# Mutating a minibinder against Microbacterium azadirachtae YjbR

The target is the YjbR protein of Microbacterium azadirachtae.

Target sequence: MATIEDVRDLGSSLERSYEVSVRGRRKFRVGQLVYVAFSPDALIMEFGFPKELRDGLVGGQPEKFQLPSPSDMRFHWVRADLAALDPGEAREFVVDAWRMVVPQKLSRAYDLAHPEGPA

Starting binder: DEDDEDDYYLENDENLNRDYRKFIKIVLKVIKENKNASIDEFLEKIKEKAKEKAKEDDDVKKIDFMDMVAAFEARANRDPDSFQRFLEHMLEQ

Folding the sequences together gives this model.
């Protein structure tokens, strides 16, 4: 059972990443690009995920993942019920979303510094 | 959209990490070419193609592909039944 607190340190510590709060919704950004966002009650985590793999993720684990709203379907984006995730699993999705929005050299530097994956 | 011009989201592939995009293409090709593969066979095929691509493309570092493969493998090991369902749903596409 994951909560926002299991991933919040990543939003502040991943290279170029920072957390903001906009009208009660917390978000992780690189520059202006949002790669993670939470519902106001922090029970739902939305995150960057390849559109091409999204139907498989949601279809395979519908108790954990949902398609985004119709207006958000155009984004590489998916929703998760945080309580249905393990904390390690949630951290892996956050790091993978961050990899999508940073240059290759930063993703590689992270991997060299963390050979065991997200702590 | 309540957020203003300060918030952008991943809509276009141009904003996507290019190596991550290449890895996803490999995954999709292996899924479609190995419809009856076990999870272990699928992961082995992914590793093989990732290694081949890392040798062929100077812009592609083997560490990036191998780390992405390892993350994929960790997901499969965490919950094999869920990963099998993921593969089955991808084949229904």
């Amino acid at each position: 059972m994951a909560t926002i607190e299991d991933v919040r340190d990543l939003g502040s510590s991943l290279e170029r990443s920072y957390e903001v709060s906009v009208r009660g919704r917390r978000k992780f950004r690189v520059g202006q690009l949002v790669y993670v966002a939470f519902s106001p009650d922090a029970l739902i985590m939305e995150f960057g995920f390849p559109k091409e793999l999204r139907d498989g993720l949601v279809g395979g684990q519908p108790e954990k993942f949902q398609l985004p709203s119709p207006s958000d379907m155009r984004f590489h984006w998916v929703r998760a019920d945080l309580a249905a995730l393990d904390p390690g699993e949630a951290r892996e999705f956050v790091v993978d979303a961050w990899r999508m929005v940073v240059p290759q050299k930063l993703s590689r530097a992270y991997d060299l510094a963390h050979p065991e994956g997200p702590a | 959209d309540e957020d203003d011009e300060d918030d952008y989201y991943l809509e276009n592939d141009e904003n996507l990490n290019r190596d991550y995009r290449k890895f996803i293409k490999i995954v999709l090709k292996v899924i479609k070419e190995n419809k009856n593969a076990s999870i272990d066979e699928f992961l082995e095929k992914i590793k093989e193609k990732a290694k081949e691509k890392a040798k062929e493309d100077d812009d592609v570092k083997k560490i990036d592909f191998m780390d992405m493969v390892a993350a994929f493998e960790a997901r499969a090991n965490r919950d094999p039944d869920s990963f099998q369902r993921f593969l089955e749903h991808m084949l229904e596409q």

All structures and binding effects described here are computed, not measured.

## R21K/F86L

With R21K/F86L, predicted affinity is much lower, so the starting design stays. In binder helix 2, Arg21 forms a salt bridge with target Glu52 that lysine fails to maintain. In helix 5, Phe86 lies against target Leu53 and Gly56, whereas the smaller leucine trades Leu53 for Leu57. Either loss could be responsible.

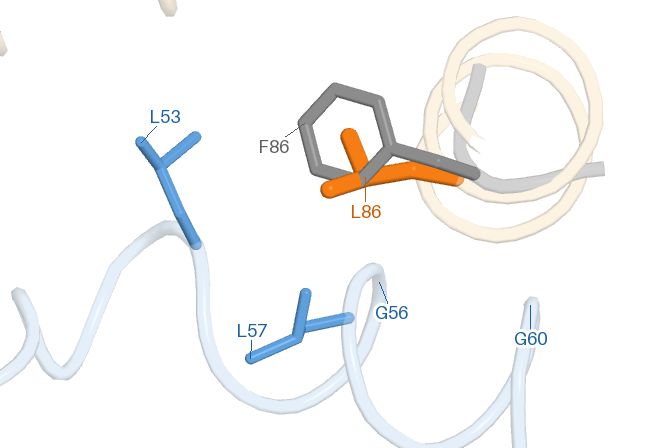
F86L beside target Leu53, Gly56 and Leu57, with the old side chain gray, the new one orange and target residues blue. These views use one predicted model apiece and draw its polar contacts as dashes; some don't hold up in repeat predictions, and the text doesn't count them.

## L16I/D79R

The modelled interaction gets stronger with L16I/D79R, and this mutant becomes the best design so far. The binder's loop residue Asp79 only grazes the target, but arginine forms salt bridges with target Asp86 and Glu92 and rests against Glu89. Ile16, in another loop, keeps leucine's contact with target Met100 and adds His76. Matching the acidic patch with a positive charge is a likely benefit, though both mutations may contribute.

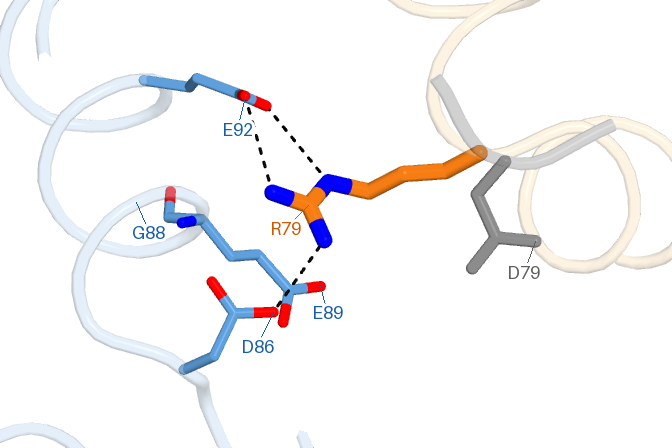
D79R near target Asp86, Glu89 and Glu92, with the old binder superposed on the new pose.

## E2D/R75E

E2D/R75E leaves predicted affinity about the same and is not kept. Arg75 in binder helix 4 touches target Glu92 and Phe93 and pairs with Asp96. Glutamate gives this up and puts a negative charge beside those acids, while Asp2 in helix 1 gains a backbone hydrogen bond to target Arg23. The contacts do not explain why the reversal costs so little.

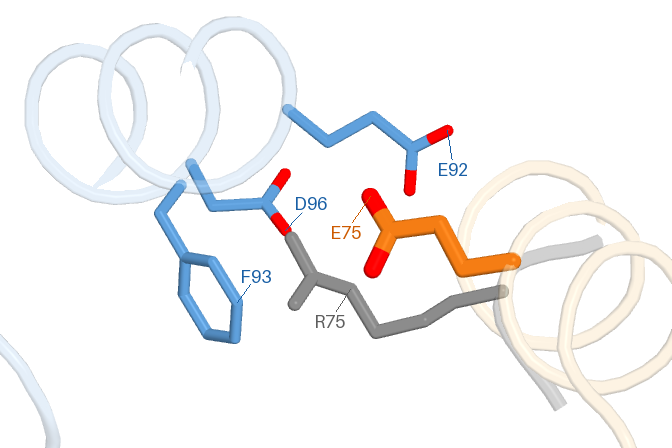
R75E beside target Glu92, Phe93 and Asp96.

## R79E/R85E

R79E/R85E is computed to be strongly unfavorable and is discarded. Binder Glu79 finds target Gln61 and Lys64, but loses the bridges to Asp86 and Glu92 and sits near the like-charged Glu89. In helix 5, Glu85 loses arginine's salt bridge to target Glu63 and its hydrogen bond to the Gly60 backbone. Both reversals face acidic surface, which probably accounts for the large penalty.

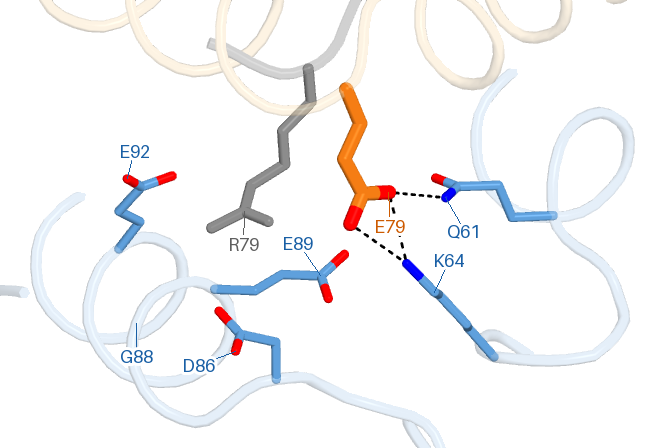
R79E among target Gln61, Lys64, Asp86, Glu89 and Glu92.

## R79K/R85S

Predicted affinity is lower for R79K/R85S, so both arginines stay. Binder Lys79 still pairs with target Asp86, but misses Glu92 and lies near the positive Lys64. Binder Ser85 retains only a contact with target Gly60. Arginine's broad guanidinium group may span neighboring acids better than lysine's amine, although the loss at position 85 could also explain the result.

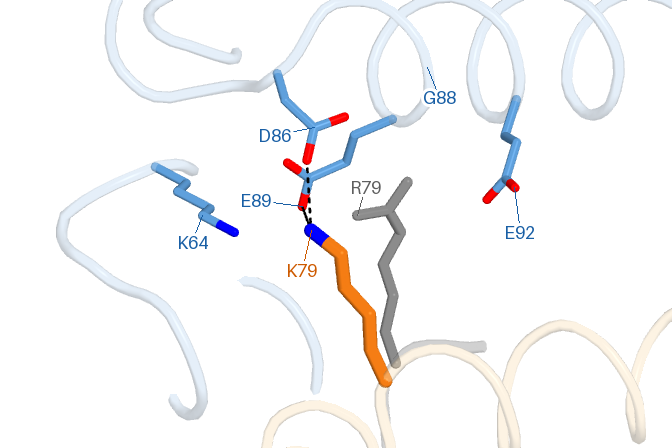
R79K with target Lys64, Asp86, Glu89 and Glu92.

## D6G/Y8L

The modelled interaction hardly changes with D6G/Y8L, which is set aside. Binder position 6, in helix 1, only brushes target Gln32 with either residue. In the following loop, Leu8 reproduces tyrosine's contacts with target Gln32 and Leu33 and its backbone hydrogen bonds to Gln32 and Val34. This main-chain pairing apparently needs no aromatic ring.

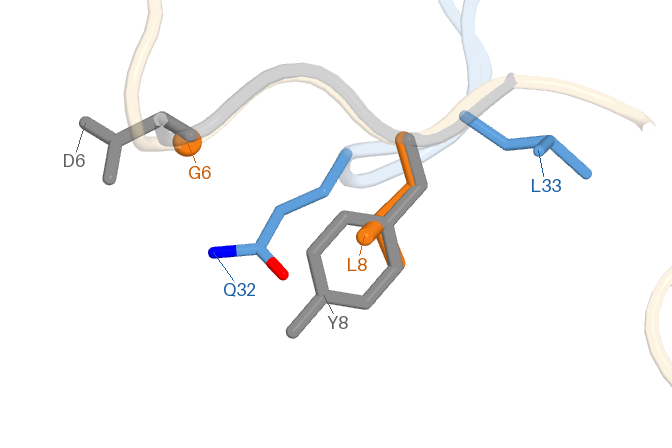
Y8L and D6G next to target Gln32 and Leu33.

## D4K/Q93N

D4K/Q93N is computed to be roughly neutral and is not carried forward. In binder helix 1, Lys4 exchanges aspartate's bridge to target Arg23 for one to Asp72, touching Phe75 but approaching the positive Arg25. Nearby binder acids pick up target Arg23 and Arg25, suggesting that this end has comparable alternative arrangements. The binder's terminal residue 93 makes no lasting contact either way.

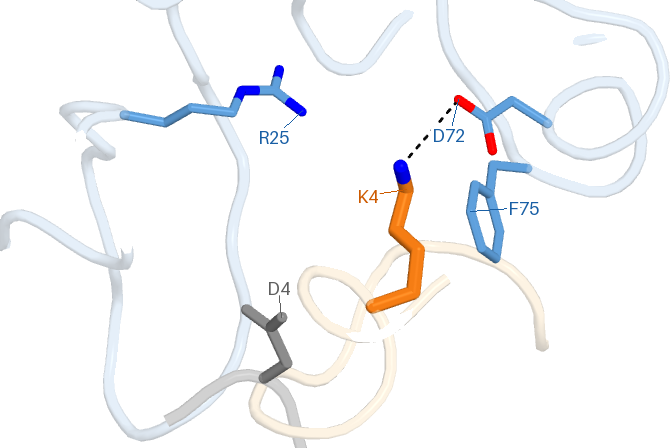
D4K near target Arg25, Asp72 and Phe75, with the old binder overlaid on the new pose.

## Y9L/D67E

Y9L/D67E makes little difference to predicted affinity and is dropped. Leu9 in the binder loop loses tyrosine's hydrogen bond to target Lys27 but still covers Val34, Phe75 and Trp77, so hydrophobic contact seems to matter more than the hydroxyl. In helix 4, Glu67 preserves aspartate's salt bridge to target Arg108 and adds a hydrogen bond to Gln104.

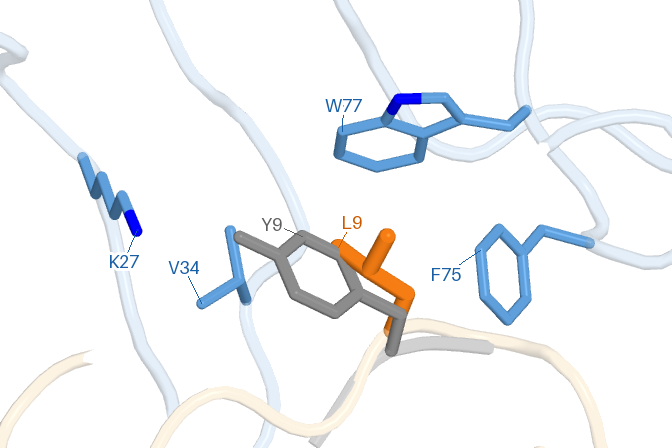
Y9L against target Lys27, Val34, Phe75 and Trp77.

## L28T/F86Y

With L28T/F86Y, the modelled interaction gets much weaker, and neither mutation is kept. Leu28 in binder helix 2 leans on target Glu52 and Leu53, which the shorter, polar threonine scarcely reaches. Binder Tyr86 keeps phenylalanine's contacts and adds target Leu57, but may pay for bringing a hydroxyl onto a nonpolar surface. The two effects cannot be separated here.

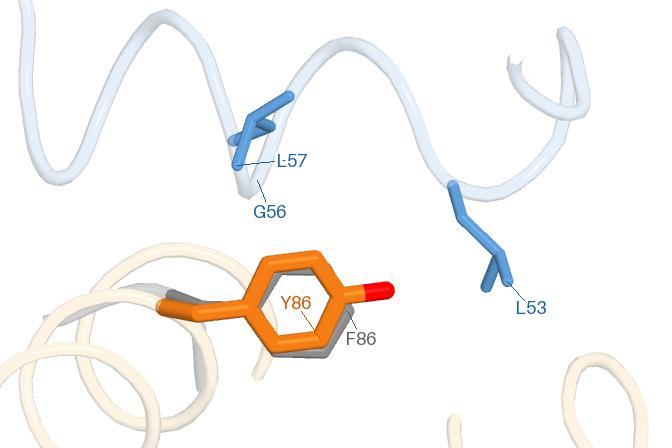
F86Y over target Leu53, Gly56 and Leu57.

## D3S/E11K

Predicted affinity holds about level with D3S/E11K, leaving the best design so far unchanged. Ser3 in binder helix 1 loses aspartate's contact with target Val22. In the loop, Lys11 stays against target Phe75 but gives up glutamate's salt bridge to Arg74, which therefore seems to contribute little.

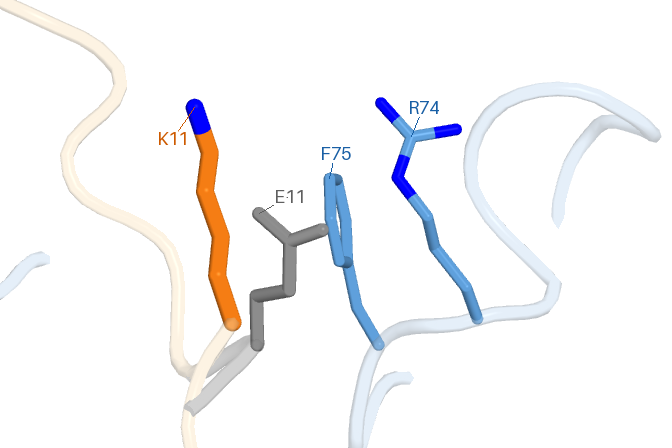
E11K beside target Arg74 and Phe75.

## N15H/I24V

N15H/I24V has essentially no effect on the modelled interaction and is not retained. Binder loop residue 15 touches target Leu33 as either asparagine or histidine. In helix 2, Val24 maintains isoleucine's contacts with target Pro50 and Leu53 and also meets Glu52, so a slightly smaller branched side chain appears sufficient.

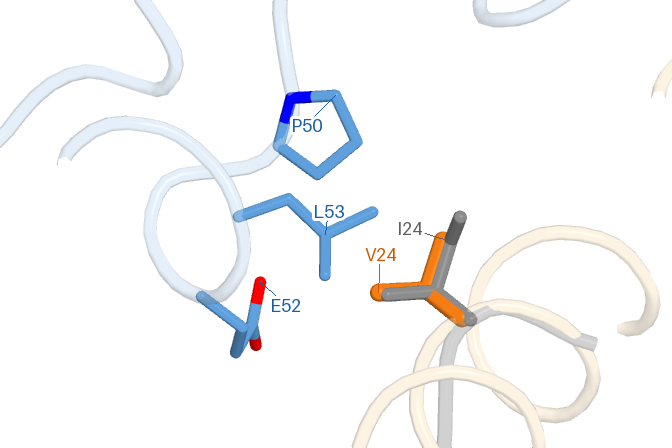
I24V facing target Pro50, Glu52 and Leu53.

## E11I/D19H

E11I/D19H is computed to be favorable and becomes the best design so far. Where binder Glu11 lies against target Arg74 and Phe75, isoleucine settles among Tyr35, His76, Met100 and Val101 and pairs its backbone with His76. The binder loop shifts register by a residue: Tyr9 takes over Tyr8's backbone pairing, and Leu10 moves onto target Val34, Phe75 and Trp77. Binder position 19, in helix 2, has no persistent contact before or after. Burial of Ile11 is thus the likelier cause, although it is not tested alone.

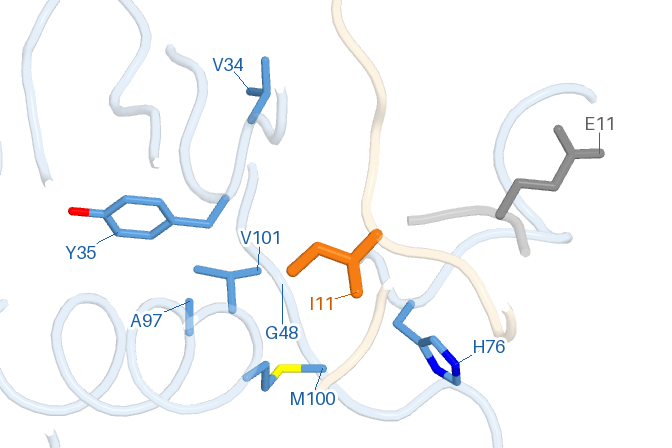
E11I among target Tyr35, His76, Met100 and Val101, with the old binder superposed on the new pose.

## E2S/D6G

For E2S/D6G, predicted affinity is about unchanged, and the mutant is passed over. Binder position 2 remains at the fringe of the interface, while Gly6 loses aspartate's contact with target Val22 and its bridge to Arg23. Helix 1 again looks tolerant of substitution.

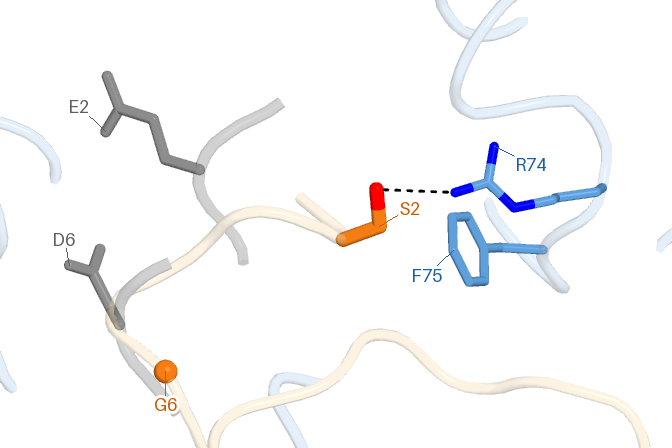
E2S and D6G with target Arg74 and Phe75, the old binder overlaid on the new pose.

## D1Y/R79E

The modelled interaction gets weaker with D1Y/R79E, so it is rejected. The binder's first residue goes from glancing contact to none that lasts. Binder Glu79 again swaps target Asp86 and Glu92 for Gln61 and Lys64, with Glu89 close by. The new bridge to Lys64 apparently cannot replace arginine's hold on the acidic patch.

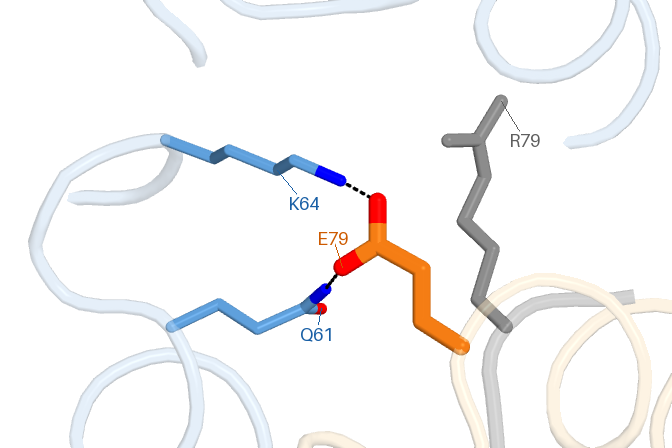
R79E near target Gln61 and Lys64, with the old binder placed on the new pose.

## N12G/I24A

N12G/I24A gives lower predicted affinity and is not adopted. Binder Ala24 still touches target Pro50 and Leu53, but offers less nonpolar surface, and its helix neighbor Leu28 loses contact with that leucine. Since valine is tolerated, alanine may simply be too small. Gly12 could also contribute, as it largely loses asparagine's contact with target Phe75 and may loosen the binder loop.

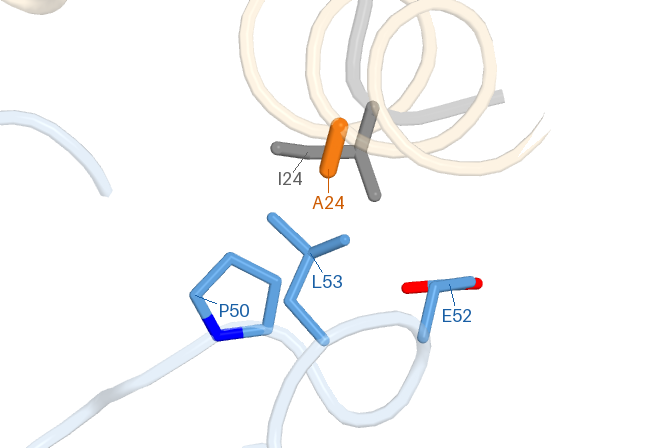
I24A opposite target Pro50, Glu52 and Leu53.

## N17S/R79S

N17S/R79S is computed to be unfavorable and is left behind. Ser17 in the binder loop keeps the backbone pairing with target Met100 and switches a hydrogen bond from the backbone of Val102 to that of Arg99. Binder Ser79, short and uncharged, no longer engages the acidic patch. That is the likeliest cost, though binder Asp67 also loses its bridge to target Arg108 while gaining one to Arg99.

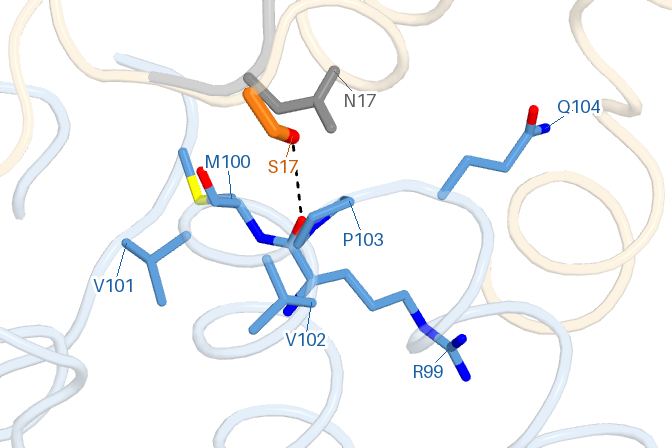
N17S alongside the target stretch from Arg99 to Gln104.

## D64V/R75K

With D64V/R75K, the modelled interaction stays much as it is, and the mutations are not kept. In binder helix 4, Val64 rests against target Gln104, which aspartate only skims. Binder Lys75 retains target Phe93 and the bridge to Asp96 but loses Glu92. Together with R75E, this suggests that position 75 matters less than its contacts imply.

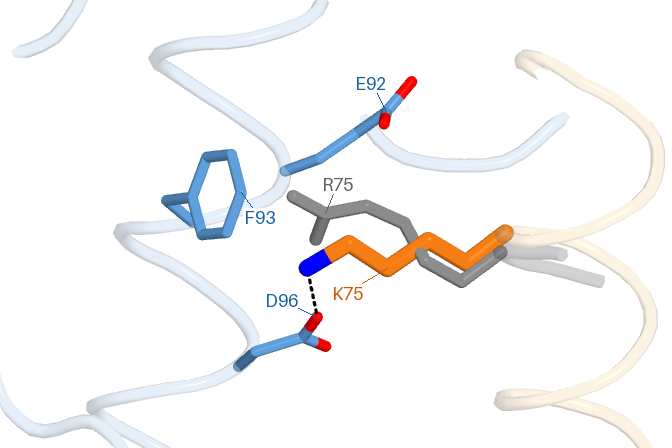
R75K next to target Glu92, Phe93 and Asp96.

## The final design and what the target favors

The best design overall carries E11I/L16I/D19H/D79R. Its predicted affinity is much higher than that of the starting binder, and its interface is modelled with confidence.

Final binder: DEDDEDDYYLINDENINRHYRKFIKIVLKVIKENKNASIDEFLEKIKEKAKEKAKEDDDVKKIDFMDMVAAFEARANRRPDSFQRFLEHMLEQ

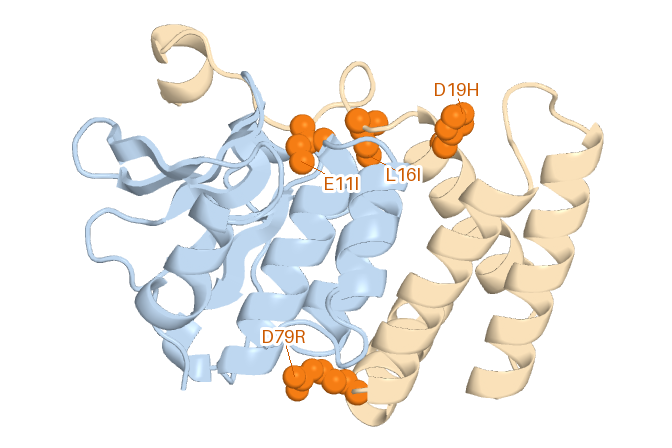
The final complex, with the target pale blue, the binder pale orange and the side chains that differ from the start as orange spheres.

Because the mutations come in pairs, the preferences of single positions are inferences. The predictions favor a binder loop that pairs its backbone with target Gln32, Val34, His76 and Met100 while covering the nearby surface with hydrophobic side chains: Leu10, Ile11 and Ile16. Around target Leu53, they favor nonpolar bulk from the binder helices, with isoleucine or valine at 24, leucine at 28 and phenylalanine at 86.

Against the target's acids, the predictions favor arginine. The evidence is best for binder Arg79, facing target Asp86, Glu89 and Glu92, and less direct for binder Arg85 and Arg21, facing target Glu63 and Glu52 respectively. Salt bridges from binder helix 1 and position 75 appear dispensable. For higher predicted affinity, the changes to avoid are replacing Arg21, Arg79 or Arg85, especially putting acids at both 79 and 85, and bringing much smaller or more polar side chains to the surface around target Leu53.